Minibinder design against a Leuconostoc bacteriocin immunity protein

The target is a bacteriocin immunity protein from Leuconostoc, or possibly one domain of it. Proteins of this kind protect bacteria from their own antimicrobial peptides.

Target sequence: MTEKYEEYNLKAVSLIKKMIANLSVNEKELKDLLTKYELDLVADKTSHNFIFPKLQNDFTMYLYEHGFSISKENMQLYFELSQLINKAGFKVMPPLI

Starting design, an 83-residue minibinder: SIRLSENLREFLIVHVEFRLKNAGDDELLRIVQSIAESPRKRERLFSELERAMAASGRPFSIEEIVQILFRILRRIRARLARQ

Backbone model:
Amino acid sequence: MTEKYEEYNLKAVSLIKKMIANLSVNEKELKDLLTKYELDLVADKTSHNFIFPKLQNDFTMYLYEHGFSISKENMQLYFELSQLINKAGFKVMPPLI
Amino acid sequence: SIRLSENLREFLIVHVEFRLKNAGDDELLRIVQSIAESPRKRERLFSELERAMAASGRPFSIEEIVQILFRILRRIRARLARQ
Repeated sequence: MTEKYEEYNLKAVSLIKKMIANLSVNEKELKDLLTKYELDLVADKTSHNFIFPKLQNDFTMYLYEHGFSISKENMQLYFELSQLINKAGFKVMPPLI
Repeated sequence: SIRLSENLREFLIVHVEFRLKNAGDDELLRIVQSIAESPRKRERLFSELERAMAASGRPFSIEEIVQILFRILRRIRARLARQ
């Protein structure tokens, strides 16, 4: 069970690192958000129940607050991350309008 | 009148493509990709979406907008199948 969640953790960290690498200098708030969650996932030795839902909610709120201004590559990675979180069995807050 | 921003339009296309790829609906995915590659088809798609949204007179969630897009895309598929 713990090994299954470590697999999800490693995949999430990989996706987050890819997203950070794509960010422009003007996306500091998103960079700070993703960096925080990357560190939380690397340091986490427990279930990811609290980290994944909070990450998904904060990222979705960022998109709404910034008019969906994000690169196409990071949009694709965002949807991959959302899919990973759903497979891990966490409920995801729907996007707000 | 309702007019979606270019950022939201791109987000919706990427979202729909992701959903269709996951569902394995290759025919509808090809239709969406063909539309996305043509500025003229893209504008017609979003004009139709915007008209459908305006007819209701209420705000829509992203998921509701995606469902309207799927209905439009299915109609396009049906029209092409009759050719």

The site spans the target's helical residues L63, Y64, K72, M75, Q76, F79, E80 and Q83 and its loop residues G67, F68 and S69. The binder meets it with N7, L8, E10, F11, V14, H15 and F18 from helix 1 and I62 from helix 4. All structures and effects on binding here are computed from predicted complexes, not measured. Each step mutates the binder and is compared with the working design, the most favorable version up to that point.

Step 1 is F11L. The binder's F11 lies against target L63, F68, M75, Y78 and F79. When F11L is introduced, predicted binding is weakened. The binder adopts a different pose, with L11 touching target K72, M75 and F79. Leucine is probably too small to span the hydrophobic patch that the ring covers.

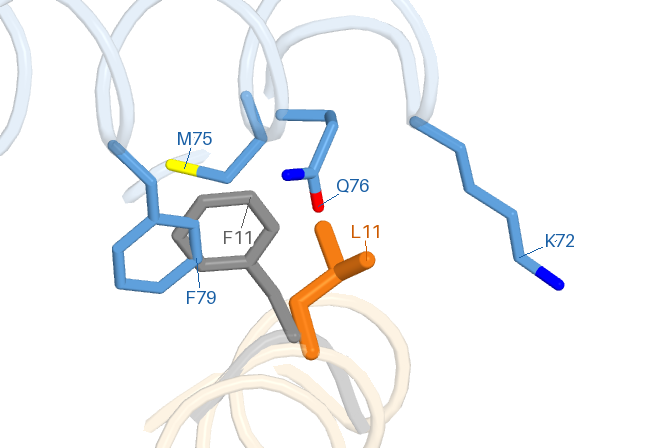
F11L near target K72, M75, Q76 and F79, with the old binder laid onto the new pose, the old side chain gray, the new one orange and target residues blue. In every panel, a dashed line is a polar contact in that particular model; a bond that most other predictions lack is treated as absent in the text.

Step 2 is F18I, replacing a ring that touches target F79, E80 and Q83. Think of F18I as a large downgrade to predicted binding. The variant cannot be placed reliably on the target. A short, branched side chain may be a poor substitute for a flat aromatic face beside target F79.

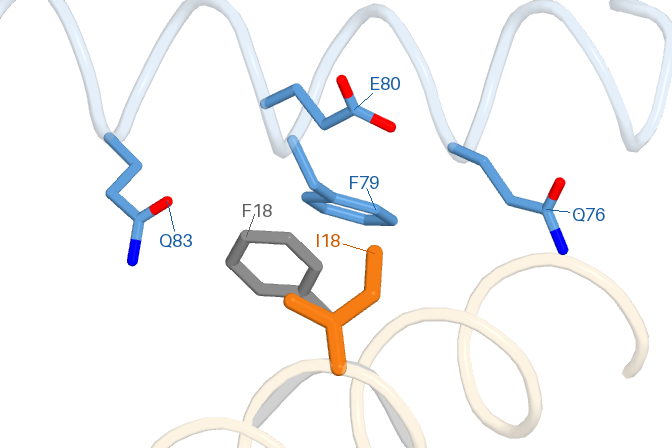
F18I laid onto the earlier design's pose, with target Q76, F79, E80 and Q83.

Step 3 is V14F. The binder's valine sits among target K72, M75 and F79. V14F is expected to weaken binding. The modelled pose is uncertain, but a ring plausibly needs more room than this spot offers.

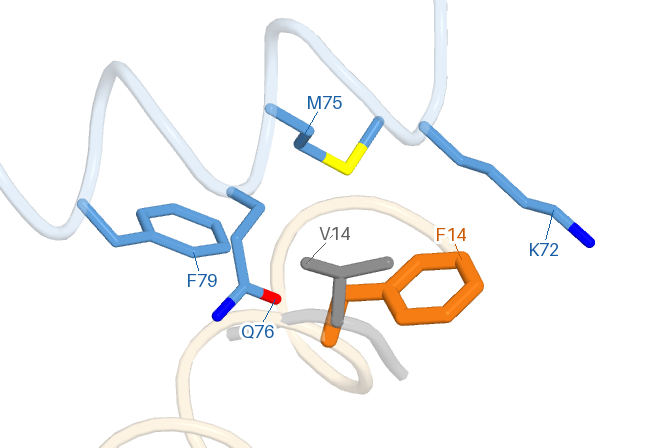
V14F with target K72, M75, Q76 and F79.

Step 4, F18Y, adds a hydroxyl to the ring that meets target F79, E80 and Q83. The variant is predicted to bind worse. Y18 keeps contact with target F79 and E80 and hydrogen bonds to Q83. That bond may not repay the cost of drawing the hydroxyl partly out of water.

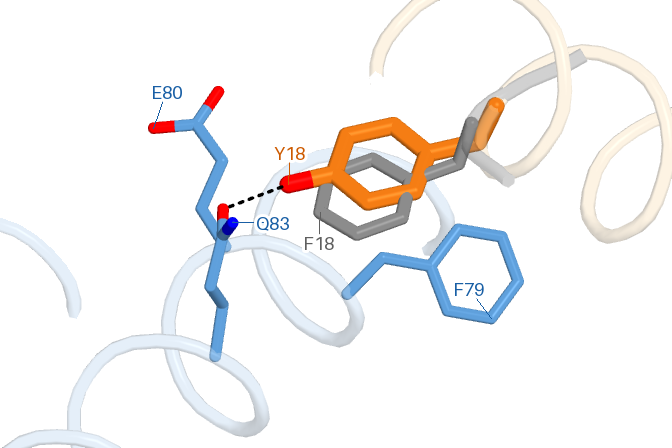
F18Y with target F79, E80 and Q83.

Step 5, F18L, puts leucine in place of the same ring beside target F79, E80 and Q83. With this mutation, predicted binding is greatly weakened. No dependable pose emerges. Leucine branches farther from the backbone than isoleucine yet fares similarly, which points to the missing ring as the cause.

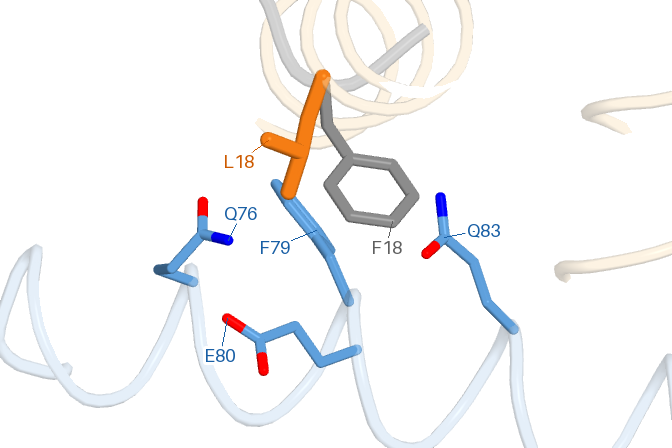
F18L with target Q76, F79, E80 and Q83.

Step 6 is V14W, at the valine bordered by target K72, M75 and F79. V14W counts as a major downgrade to computed binding. The binder's placement is again in doubt. Tryptophan is bulkier than phenylalanine and costs more, consistent with crowding.

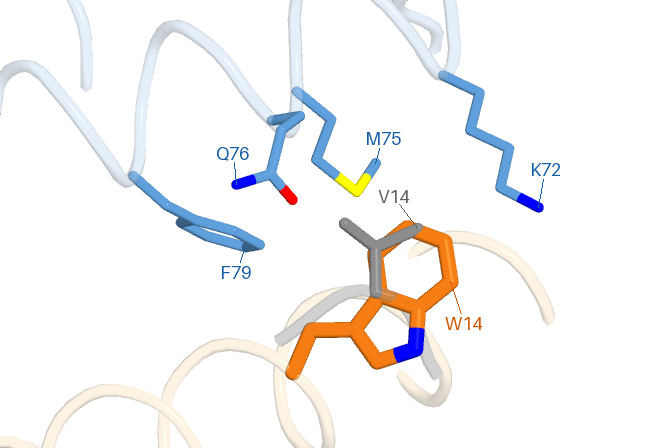
V14W with target K72, M75, Q76 and F79.

Step 7, F18M, offers a flexible chain where the ring contacts target F79, E80 and Q83. F18M is expected to weaken binding sharply. The complex has no trustworthy arrangement. Methionine has reach and is hydrophobic, but apparently cannot stand in for a rigid aromatic surface.

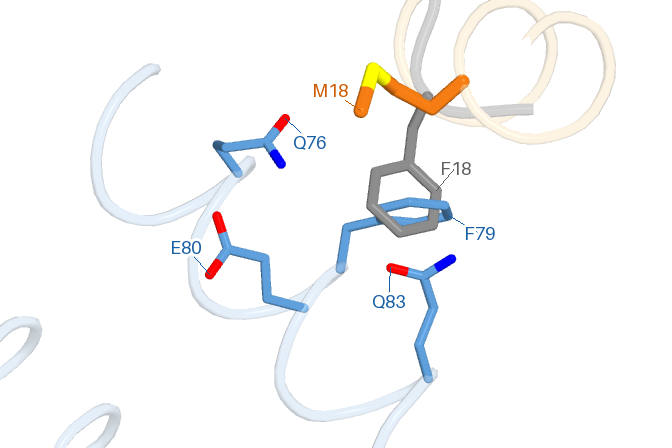
F18M with target Q76, F79, E80 and Q83.

Step 8 is N7D. The binder's N7 rests against F68 and S69 in the target loop. The variant is predicted to bind much worse. Its pose is unresolved. Aspartate has nearly the same shape but is charged and cannot donate a side-chain hydrogen bond, which may suit the loop's backbone carbonyls poorly.

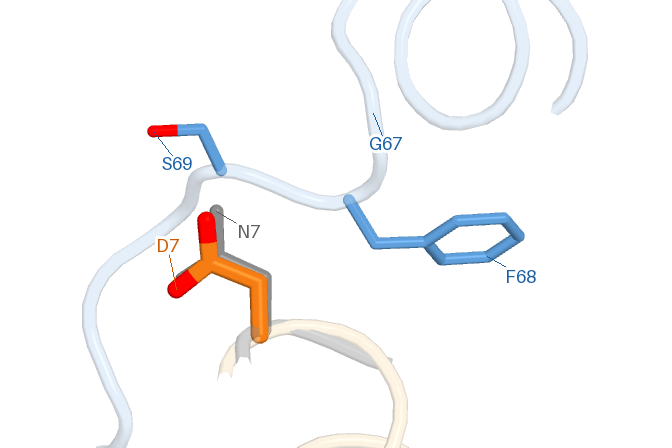
N7D laid onto the earlier design's pose, with target G67, F68 and S69.

Step 9 is H15I, at a histidine that touches target F79. When isoleucine is introduced, modelled binding is weakened. I15 still touches F79, so the contacts do not explain the loss. The position may prefer a side chain with a polar end.

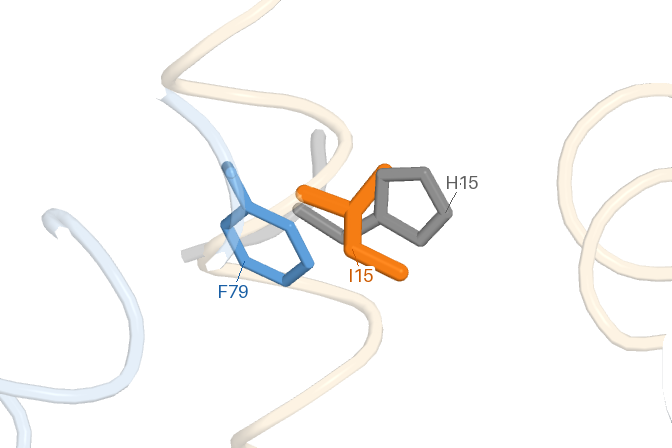
H15I with target F79.

Step 10, H15K, replaces that same histidine beside target F79. Think of H15K as a large upgrade to predicted binding, and it enters the working design. K15 also touches F79, so the contacts alone do not account for the gain. Lysine may lay its carbon chain along the ring while keeping its charge in water, something isoleucine cannot offer.

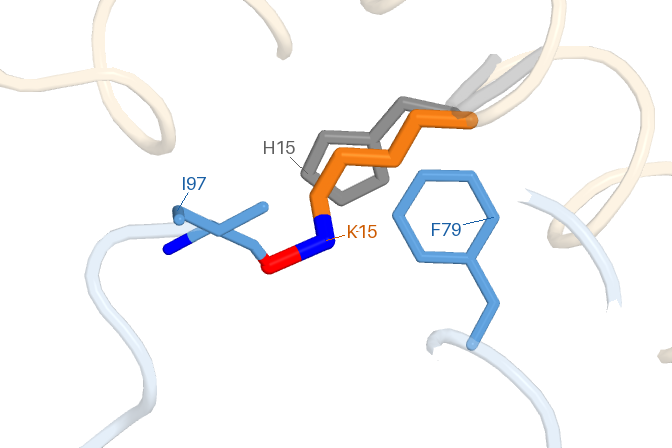
H15K with target F79 and I97.

Step 11 is L45F, in binder helix 3, where the leucine has no lasting contact with the target. L45F is expected to leave binding about as it is. F45 also stays clear of the target, which probably explains the lack of effect. The mutation is not carried forward.

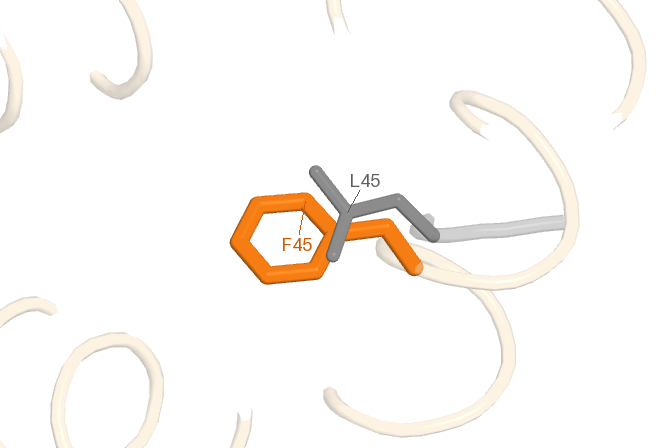
L45F, with no target residue close enough to be drawn.

Step 12 is F11G. In the working design, F11 contacts target L63, F68, M75 and F79. The variant is predicted to bind far worse. It cannot be positioned with any certainty. Glycine removes the whole side chain from this hydrophobic patch and may also loosen helix 1.

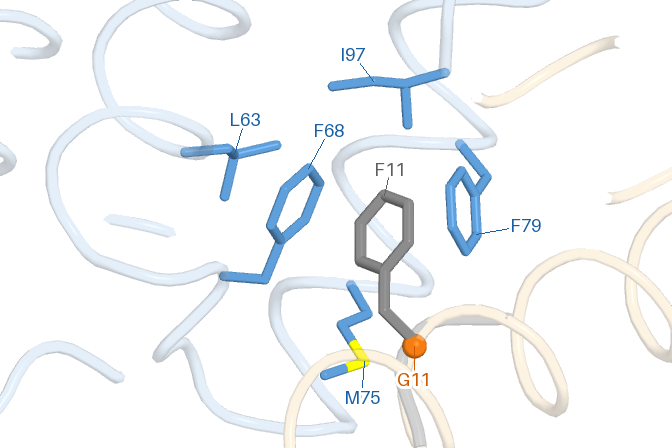
F11G laid onto the earlier design's pose, with target L63, F68, M75, F79 and I97.

Step 13 repeats F18Y, now alongside K15, with F18 still meeting target F79, E80 and Q83. When the mutation is introduced, computed binding is weakened. Y18 again touches target F79 and E80 and hydrogen bonds to Q83, while binder E10 loses contact with target M75. Accommodating the hydroxyl may shift the helix a little.

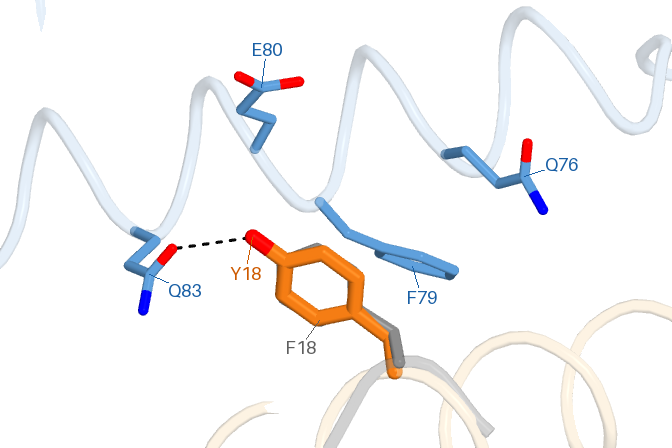
F18Y with target Q76, F79, E80 and Q83.

Step 14 is I62W, in binder helix 4, where the isoleucine now touches only target F68. I62W amounts to a downgrade to predicted binding. W62 keeps that contact, reaches target I97 and hydrogen bonds to target Y64. The added contacts do not explain the loss, though the bulky indole may strain the fit.

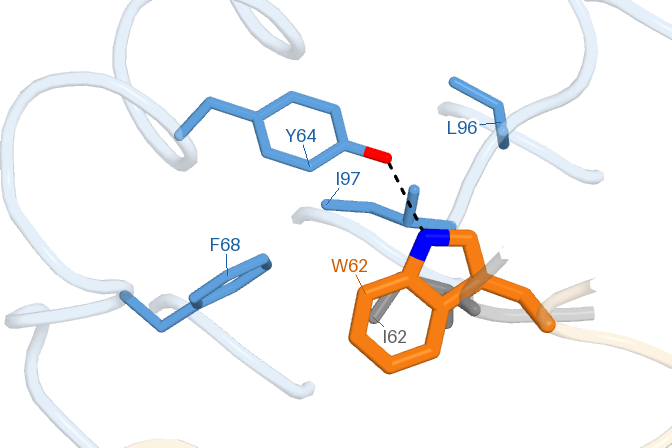
I62W with target Y64, F68, L96 and I97.

Step 15 tries F11L with K15 present, replacing the ring that meets target L63, F68, M75 and F79. F11L is expected to weaken binding severely. This time no reliable pose is found. K15 does not appear to make up for a smaller side chain at position 11.

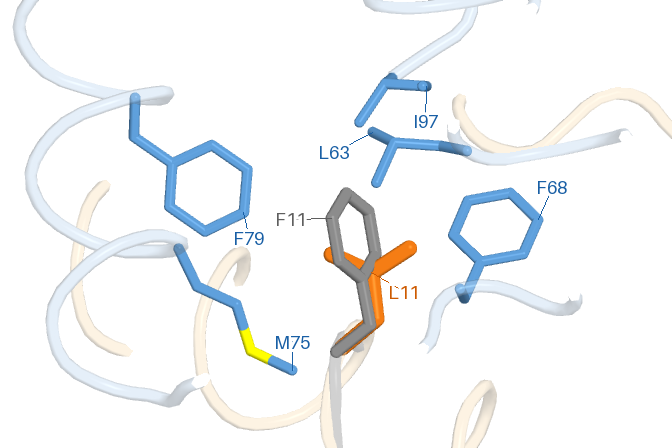
F11L laid onto the earlier design's pose, with target L63, F68, M75, F79 and I97.

Step 16 is V14T, swapping a methyl for a hydroxyl among target K72, M75 and F79. The variant is predicted to bind much worse. Its placement is uncertain. Threonine is about the size of valine, so polarity is the likely problem. Together with the aromatic variants, this suggests that position 14 needs to be both small and nonpolar.

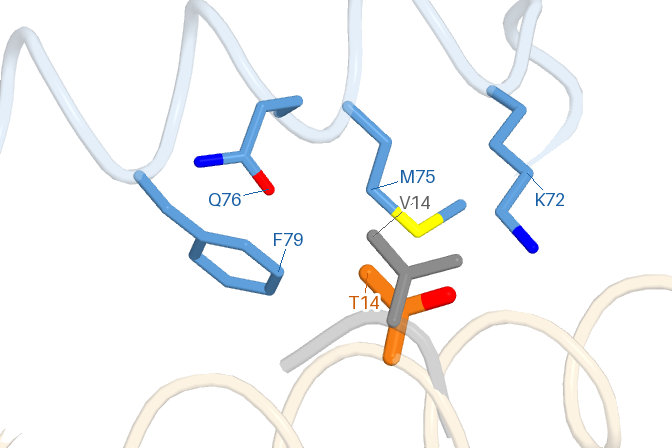
V14T with target K72, M75, Q76 and F79.

Step 17 is R19D, at an arginine in binder helix 1 that makes no persistent target contact. When R19D is introduced, predicted binding is improved, and the mutation joins H15K in the working design. D19 makes no persistent target contact either, so any effect is probably indirect. It sits a helical turn from binder K15, where an opposite charge could steady the lysine or the helix.

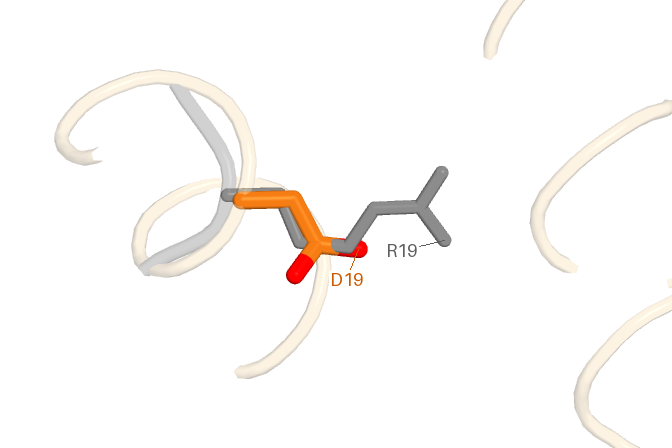
R19D, with no target residue close enough to be drawn.

Step 18 tries F18L with K15 and D19 present, where F18 touches target F79, E80 and Q83. Think of F18L as a steep downgrade to modelled binding. L18 retains target F79 but loses E80 and Q83, while binder V14 picks up target Q76. Leucine seems unable to cover the surface that the ring does.

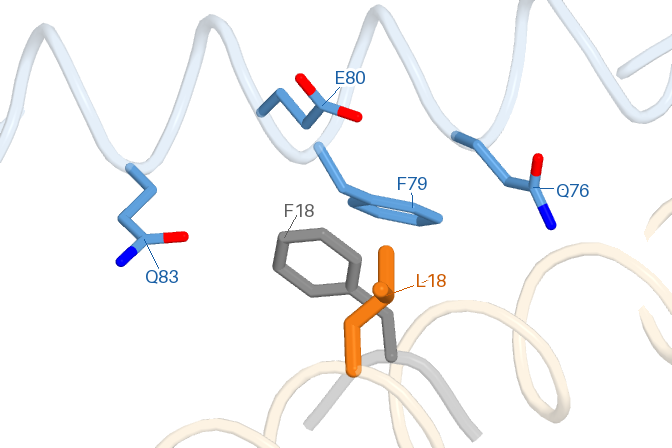
F18L with target Q76, F79, E80 and Q83.

The best design overall is H15K/R19D, which is predicted to bind far better than the starting design and has a confidently modelled interface.

Final sequence: SIRLSENLREFLIVKVEFDLKNAGDDELLRIVQSIAESPRKRERLFSELERAMAASGRPFSIEEIVQILFRILRRIRARLARQ

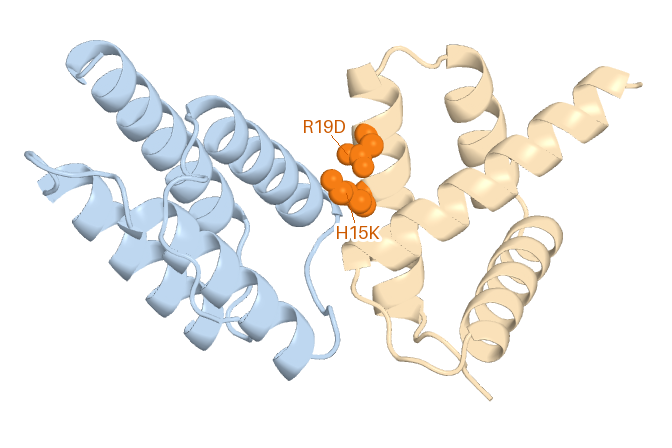
The whole final complex, with the target pale blue, the binder pale orange and the side chains that differ from the start as orange spheres.

For this target, the predictions favor a helix that presents F11, V14 and F18 to the surface around target M75 and F79. Position 11 wants a large hydrophobic ring that also reaches target L63 and F68. Position 14 wants a compact, nonpolar side chain. Position 18 wants phenylalanine against target F79, E80 and Q83, with tyrosine costing less than aliphatic replacements. Lysine is favored at position 15, beside target F79, and aspartate a turn away at 19, although D19 is tested only with K15 present.

At the target loop, the predictions favor a neutral amide at binder position 7, which in the final model hydrogen bonds to the backbone of target G67. Binder L8 and I62 lie against target F68, and binder E10 against target M75, though L8 and E10 are never varied. The changes to avoid are shrinking F11, removing the ring at 18, adding bulk or a hydroxyl at 14, and placing aspartate at 7, isoleucine at 15 or tryptophan at 62. An extra hydrogen bond, as made by Y18 or W62, is not enough on its own to improve predicted binding.